The target is a regulatory protein from Clostridioides.

Target sequence: MEFLGTRIRERRKELGLTIEQLSEKIDIGYNHLSNIERGRKIPSLSTFLELINALDISADIILKDSVEHVKPNVLNEITNKLEDLNPDQLRTVEEVLTVLIKNLKYLENKD

Starting antibody Fv, numbered sequentially along each chain: VH: QVQLVQSGAEVKKPGASVKVSCKAFGYTSTDAQIHWVRQAPGQGLEWVGWISIYSGKTNYAQKFQGRVTMTRDTSISTAYMELSRLRSDDTAVYYCARADERSPDKFIWGQGTMVTVSS VL: DIQMTQSPSSVSASVGDRVTIACRASESVEGSVNWYQQRPGKAPQLLIYAADYLQSGVPSRFSGSGSGTDFTLTINSLQPEDFATYYCQQIFGRRVTFGGGTKLEIK

All structures and binding effects described here were computed, not measured.

The first variant carried E30Y in light CDR-L1, exchanging an acid for an aromatic ring. The starting design had no reliable placement on the target, so light Glu30 had no contacts to assign. Computed binding went down. The variant could not be placed reliably either, which left the decline unexplained.

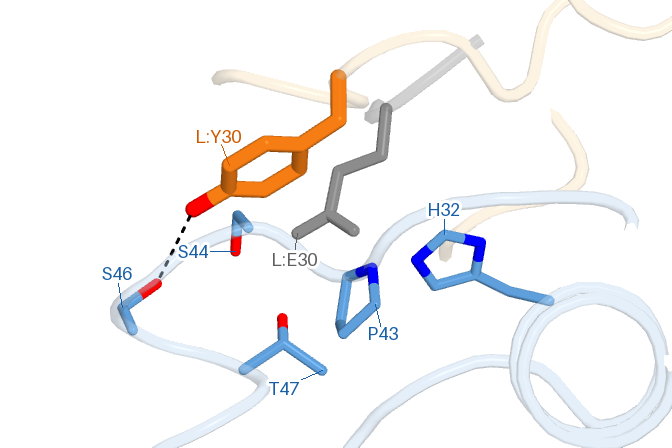
Light E30Y near target His32, Ser44 and Thr47, with the old side chain gray, the new one orange and target residues blue. Dashes in these pictures mark polar contacts in a single prediction; the description keeps to bonds found in a majority of the models.

Next, F92S replaced a large hydrophobic residue in light CDR-L3, whose partners were also unknown, with a small polar one. The calculation disfavored it, and the binding mode remained uncertain.

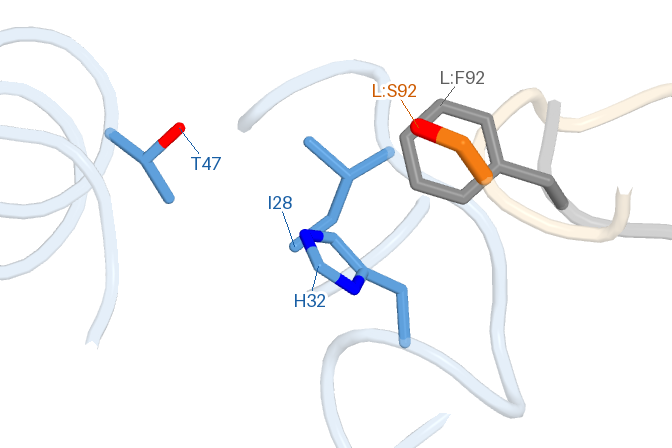
Light F92S near target Ile28, His32 and Thr47.

Heavy E101D shortened an acid in CDR-H3, while light G31E added one to CDR-L1. Neither original residue had assignable contacts. The pair was predicted to be damaging, with no dependable structure to show why, and the starting design remained the baseline.

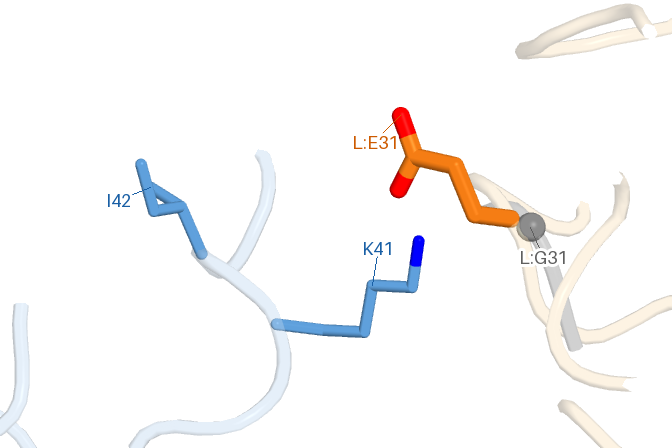
Light G31E near target Lys41 and Ile42.

Light I91G removed a branched side chain from CDR-L3, again at a position with undefined contacts. Computed binding went up sharply, and this variant became the baseline. The antibody now took a well-defined position, with the backbone of light Gly91 hydrogen-bonded to that of target His32. The isoleucine had plausibly obstructed this close approach, or glycine allowed a loop shape that suited it.

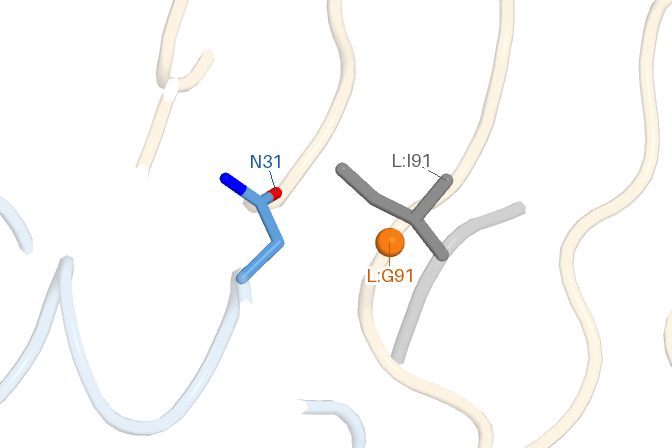
Light I91G near target Asn31.

On this background, light N34P altered a CDR-L1 residue that only grazed target Asn31. It was disfavored. The proline made no lasting contact, and although heavy Asp31 gained packing on target Tyr30, other residues lost contacts with target Glu20, Arg38 and Arg40. Proline restricts the backbone and lacks an amide hydrogen, so it may have disturbed the neighboring loops.

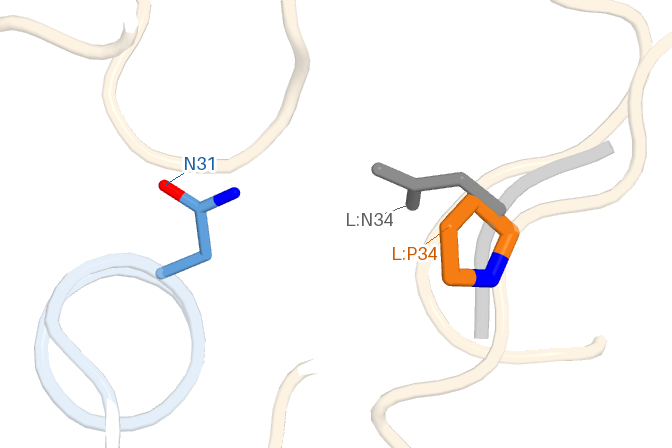
Light N34P near target Asn31.

Heavy D31S and Q33E came together in CDR-H1. Heavy Asp31 had packed against target Thr18 and Ile19 and hydrogen-bonded to target Tyr30 and the Ile19 backbone. Heavy Gln33 had rested on target Glu20 and Tyr30, hydrogen-bonding to the former. Computed binding fell. The serine kept only the Thr18 contact and the glutamate only the Tyr30 contact, while light Arg94 lost a salt bridge to target Glu20. The thinner polar network probably mattered, though the two substitutions could not be judged separately.

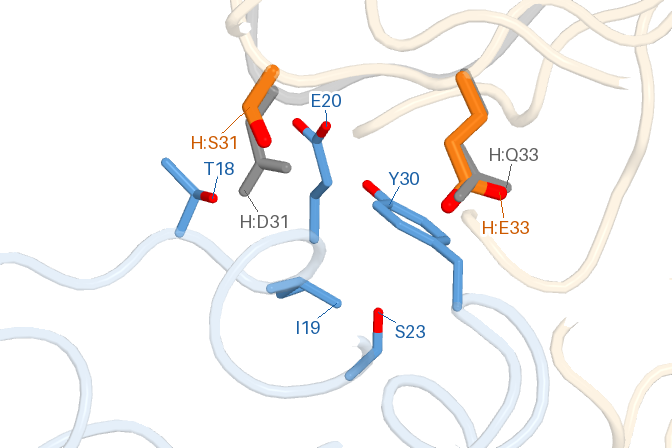
Heavy D31S and Q33E near target Thr18, Ile19, Glu20 and Tyr30, with the old binder laid onto the new pose.

Heavy A32P was paired with light F92Y. The alanine had brushed target Tyr30, while the phenylalanine lay against target His32 and shared a backbone hydrogen bond with target Gly29. The combination was predicted to be damaging. Light Tyr92 preserved both interactions, but heavy Pro32 had no stable contact, and the adjacent Asp31 lost its hold on target Ile19 and its backbone bond to target Tyr30. This suggested, without proving, that proline distorted CDR-H1.

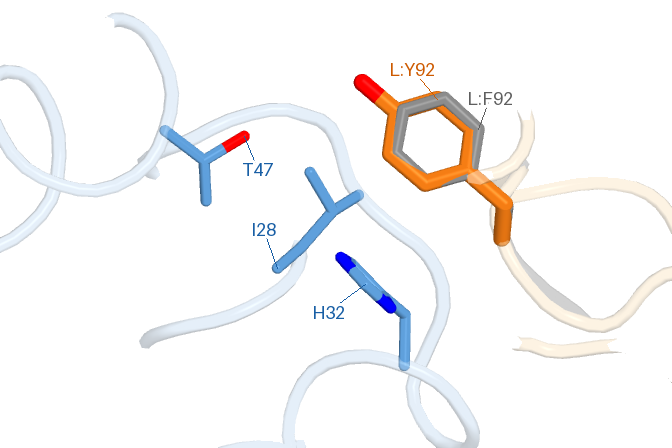
Light F92Y near target Ile28, His32 and Thr47.

Heavy R102Q removed the charge from a CDR-H3 residue whose backbone hydrogen-bonded to target Arg38. It was predicted to be tolerated, with essentially no change, and was not carried forward. Glutamine made the same bond, likely because a main-chain interaction depends little on the side chain.

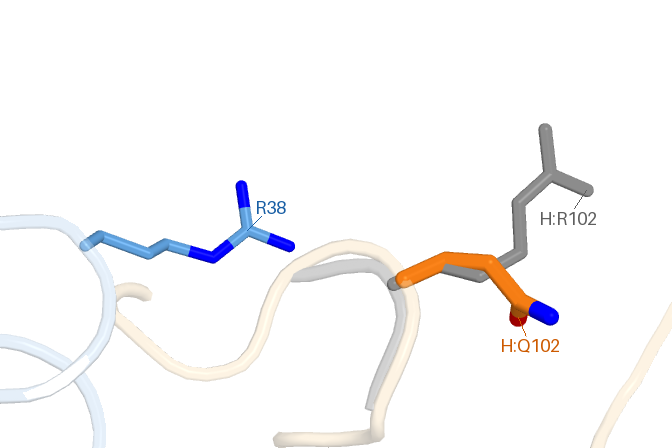
Heavy R102Q near target Arg38.

Heavy D105H was then combined with light E30Y. Heavy Asp105 had formed a salt bridge with target Arg40 and a backbone hydrogen bond to target Asn31, and light Glu30 had hydrogen-bonded to target His32, Ser44 and Thr47. Computed binding dropped steeply, and the complex lost its defined arrangement. Neither ring could be expected to replace a carboxylate, which both carries charge and accepts several hydrogen bonds.

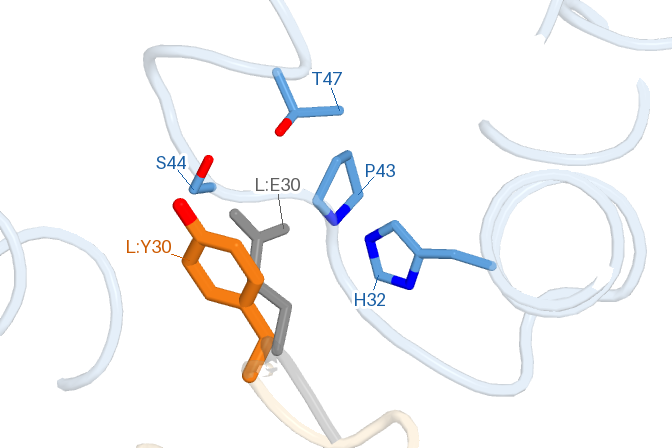
Light E30Y near target His32, Ser44 and Thr47, with the variant laid onto the earlier design's pose.

Another variant joined heavy Q33R, at the glutamine touching target Glu20 and Tyr30, with light G31T, at a glycine that scarcely reached target Lys41. The calculation strongly disfavored it and gave no trustworthy placement. Arginine might seem a natural partner for Glu20, but it may have been too large, or the light loop may have needed glycine's flexibility.

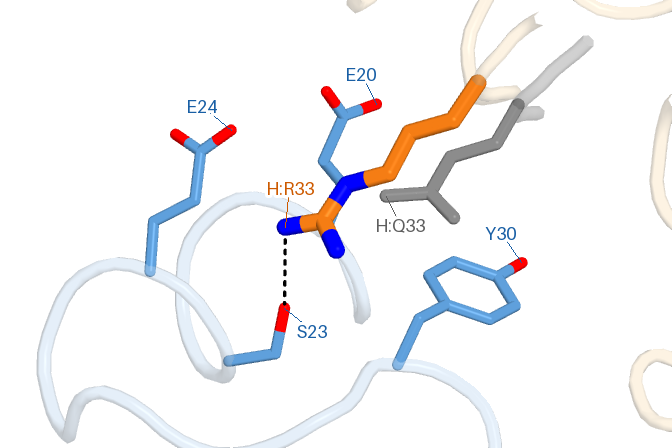
Heavy Q33R near target Glu20, Glu24 and Tyr30.

Light V29H and D52Y introduced two aromatic rings. The valine had made only glancing contact with target His32, whereas the aspartate, in CDR-L2, had formed a salt bridge with target Lys41. The pair was predicted to be severely damaging, and no clear binding mode remained. Losing the charge pair and crowding CDR-L1 were both possible causes.

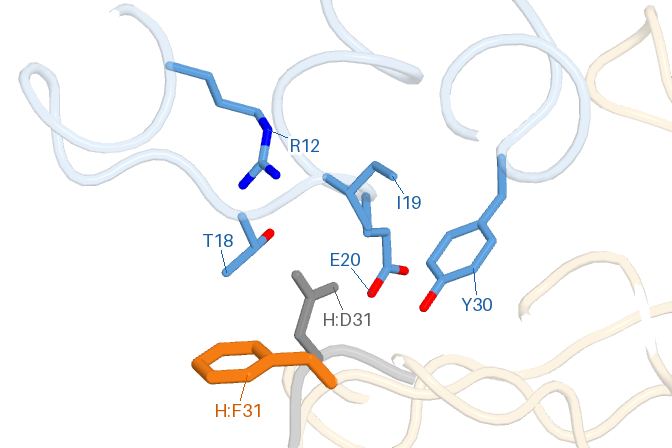

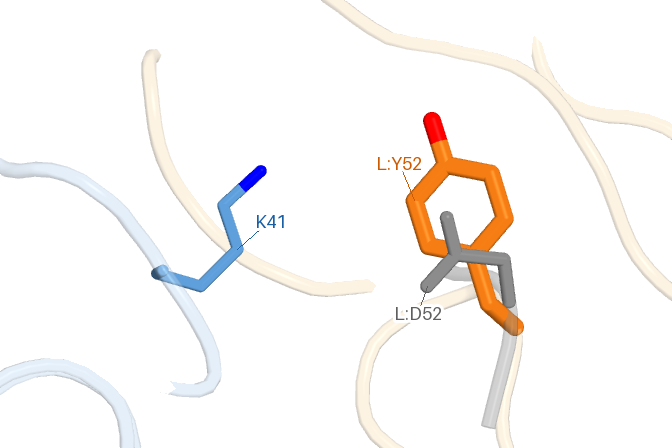

Light D52Y near target Lys41.

Heavy Q33Y, tested alone, put a ring in place of the glutamine against target Glu20 and Tyr30. Computed binding went far down. Tyrosine still packed on both, and new contacts appeared elsewhere, but heavy Asp31 lost its interactions with target Ile19 and a hydrogen bond to target Tyr30. Bulk here seemed to displace the nearby aspartate, an inference compatible with the arginine result.

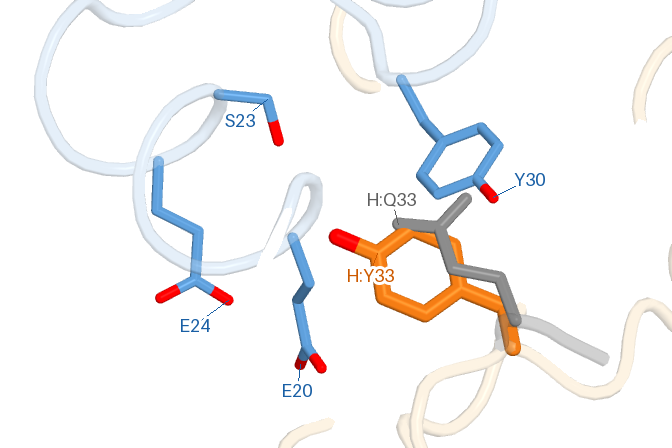
Heavy Q33Y near target Glu20, Glu24 and Tyr30.

Heavy Y54S removed a CDR-H2 ring that lay on target Thr18, and light D52V removed the acid paired with target Lys41. The variant was disfavored. Neither new residue held a contact, and light Gly91 lost its backbone bond to target His32. Either substitution could have loosened the fit.

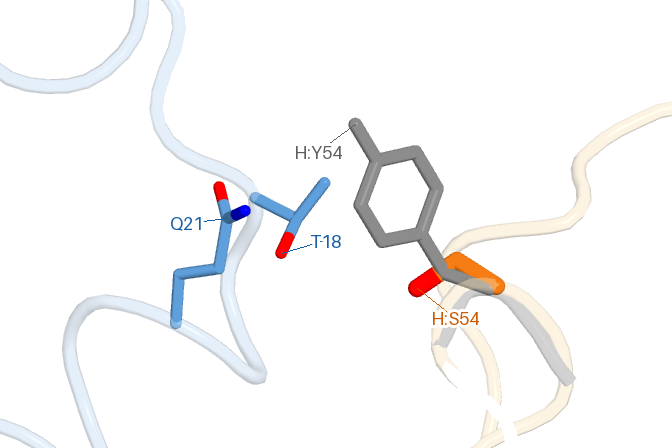
Heavy Y54S near target Thr18 and Gln21.

Heavy A99F enlarged a CDR-H3 residue that touched target Tyr30, while light G93S changed one that skimmed target Ile28 and Gly29. The pair was predicted to be advantageous and entered the baseline. Heavy Phe99 reached both target Tyr30 and Asn31, whereas light Ser93 remained peripheral. Heavy Ser52 also took over from heavy Gln33 in hydrogen-bonding to target Glu20. Broader packing by the ring was a plausible explanation, although no variant isolated it.

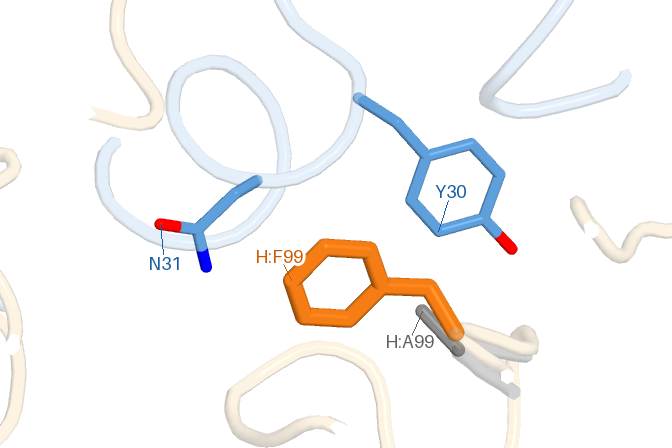
Heavy A99F near target Tyr30 and Asn31.

Heavy D31I and light R94S followed. The aspartate had been hydrogen-bonding to target Ile19, Glu20 and Tyr30, and the arginine had lain across target Glu24, Asp27 and Ile28. Computed binding stayed about level, so the baseline was kept. Heavy Ile31 touched only target Thr18, but light Ser94 hydrogen-bonded to target Asp27, and heavy Gln33 and Ser52 to target Glu24. These gains may have offset the lost aspartate network.

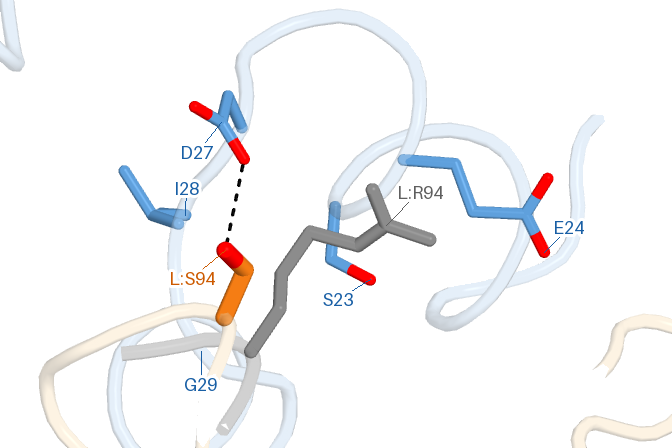
Light R94S near target Glu24, Asp27 and Ile28.

Heavy I34S changed a residue with no persistent target contact, and heavy S55D one that just reached target Glu20. The calculation favored the pair, and both were retained. Heavy Ser34 made no steady contact, and heavy Asp55 sat near the like charge of Glu20, so the local contacts did not explain the gain. A shift in fit may have helped, since light Asn34 and Arg94 gained hydrogen bonds to target Asn31 and Ser23, respectively, though some heavy-chain contacts were lost.

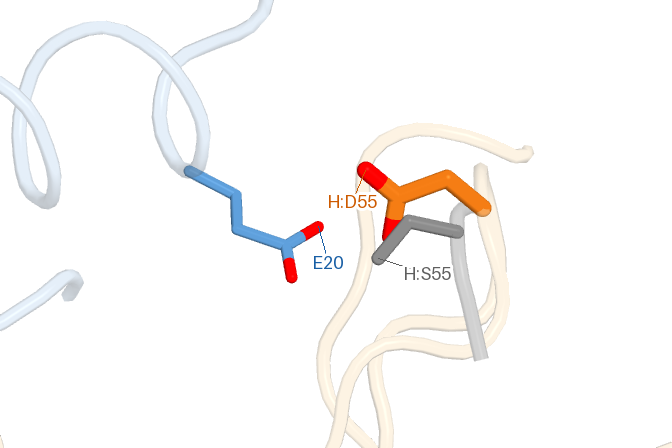
Heavy S55D near target Glu20.

Heavy D31G and Q33N trimmed the aspartate that engaged target Thr18, Ile19 and Tyr30 and the glutamine that rested on Tyr30. Computed binding declined. The glycine only grazed the target, the asparagine turned to target Glu20, and heavy Glu101 lost its backbone bond to target Tyr30. A weaker grip around that tyrosine was the likely cost.

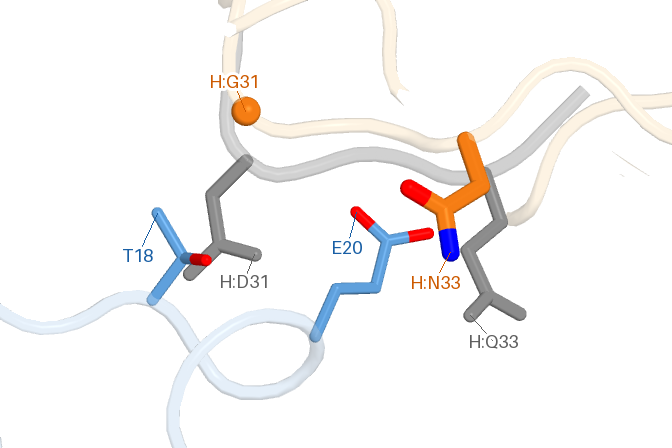
Heavy D31G and Q33N near target Thr18 and Glu20, with the old binder laid onto the new pose.

The best design carried light I91G and G93S with heavy I34S, S55D and A99F, and was predicted to bind far better than the start.

Final sequence: VH: QVQLVQSGAEVKKPGASVKVSCKAFGYTSTDAQSHWVRQAPGQGLEWVGWISIYDGKTNYAQKFQGRVTMTRDTSISTAYMELSRLRSDDTAVYYCARFDERSPDKFIWGQGTMVTVSS VL: DIQMTQSPSSVSASVGDRVTIACRASESVEGSVNWYQQRPGKAPQLLIYAADYLQSGVPSRFSGSGSGTDFTLTINSLQPEDFATYYCQQGFSRRVTFGGGTKLEIK

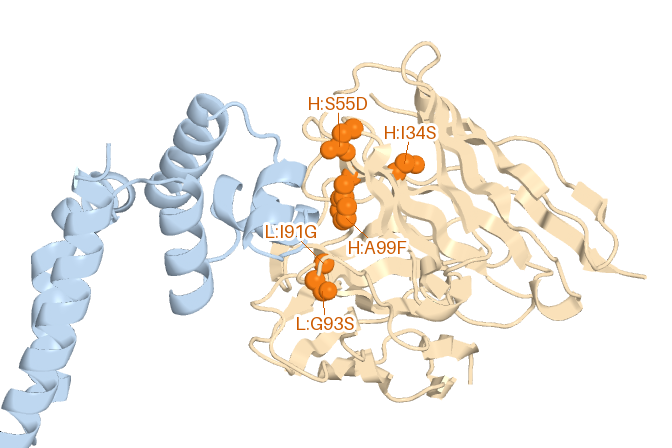
The final complex, with the target pale blue, the binder pale orange and side chains that differ from the start as orange spheres.

Against this target, the predictions favored a close fit along its Gly29 to His32 stretch. Glycine at light 91, the only substitution to bring a gain on its own, allowed backbone pairing there. Aromatic rings at light 92 and heavy 99 covered target His32 and Tyr30, respectively, while polar light Ser32 and Asn34 added hydrogen bonds.

Around that center, the preferred design used acids at light 30 for target His32, Ser44 and Thr47, at light 52 for target Lys41, and at heavy 105 for target Arg40, with heavy Lys57 opposite target Glu24. Heavy Asp31 held target Ile19 and Tyr30, and its replacement was tolerated only alongside light R94S.

The calculations argued against bulky residues at heavy 33, proline at light 34 or heavy 32, and removal of those acids without compensating contacts. Much of this evidence came from paired substitutions, so it supported the overall pattern more firmly than any single requirement.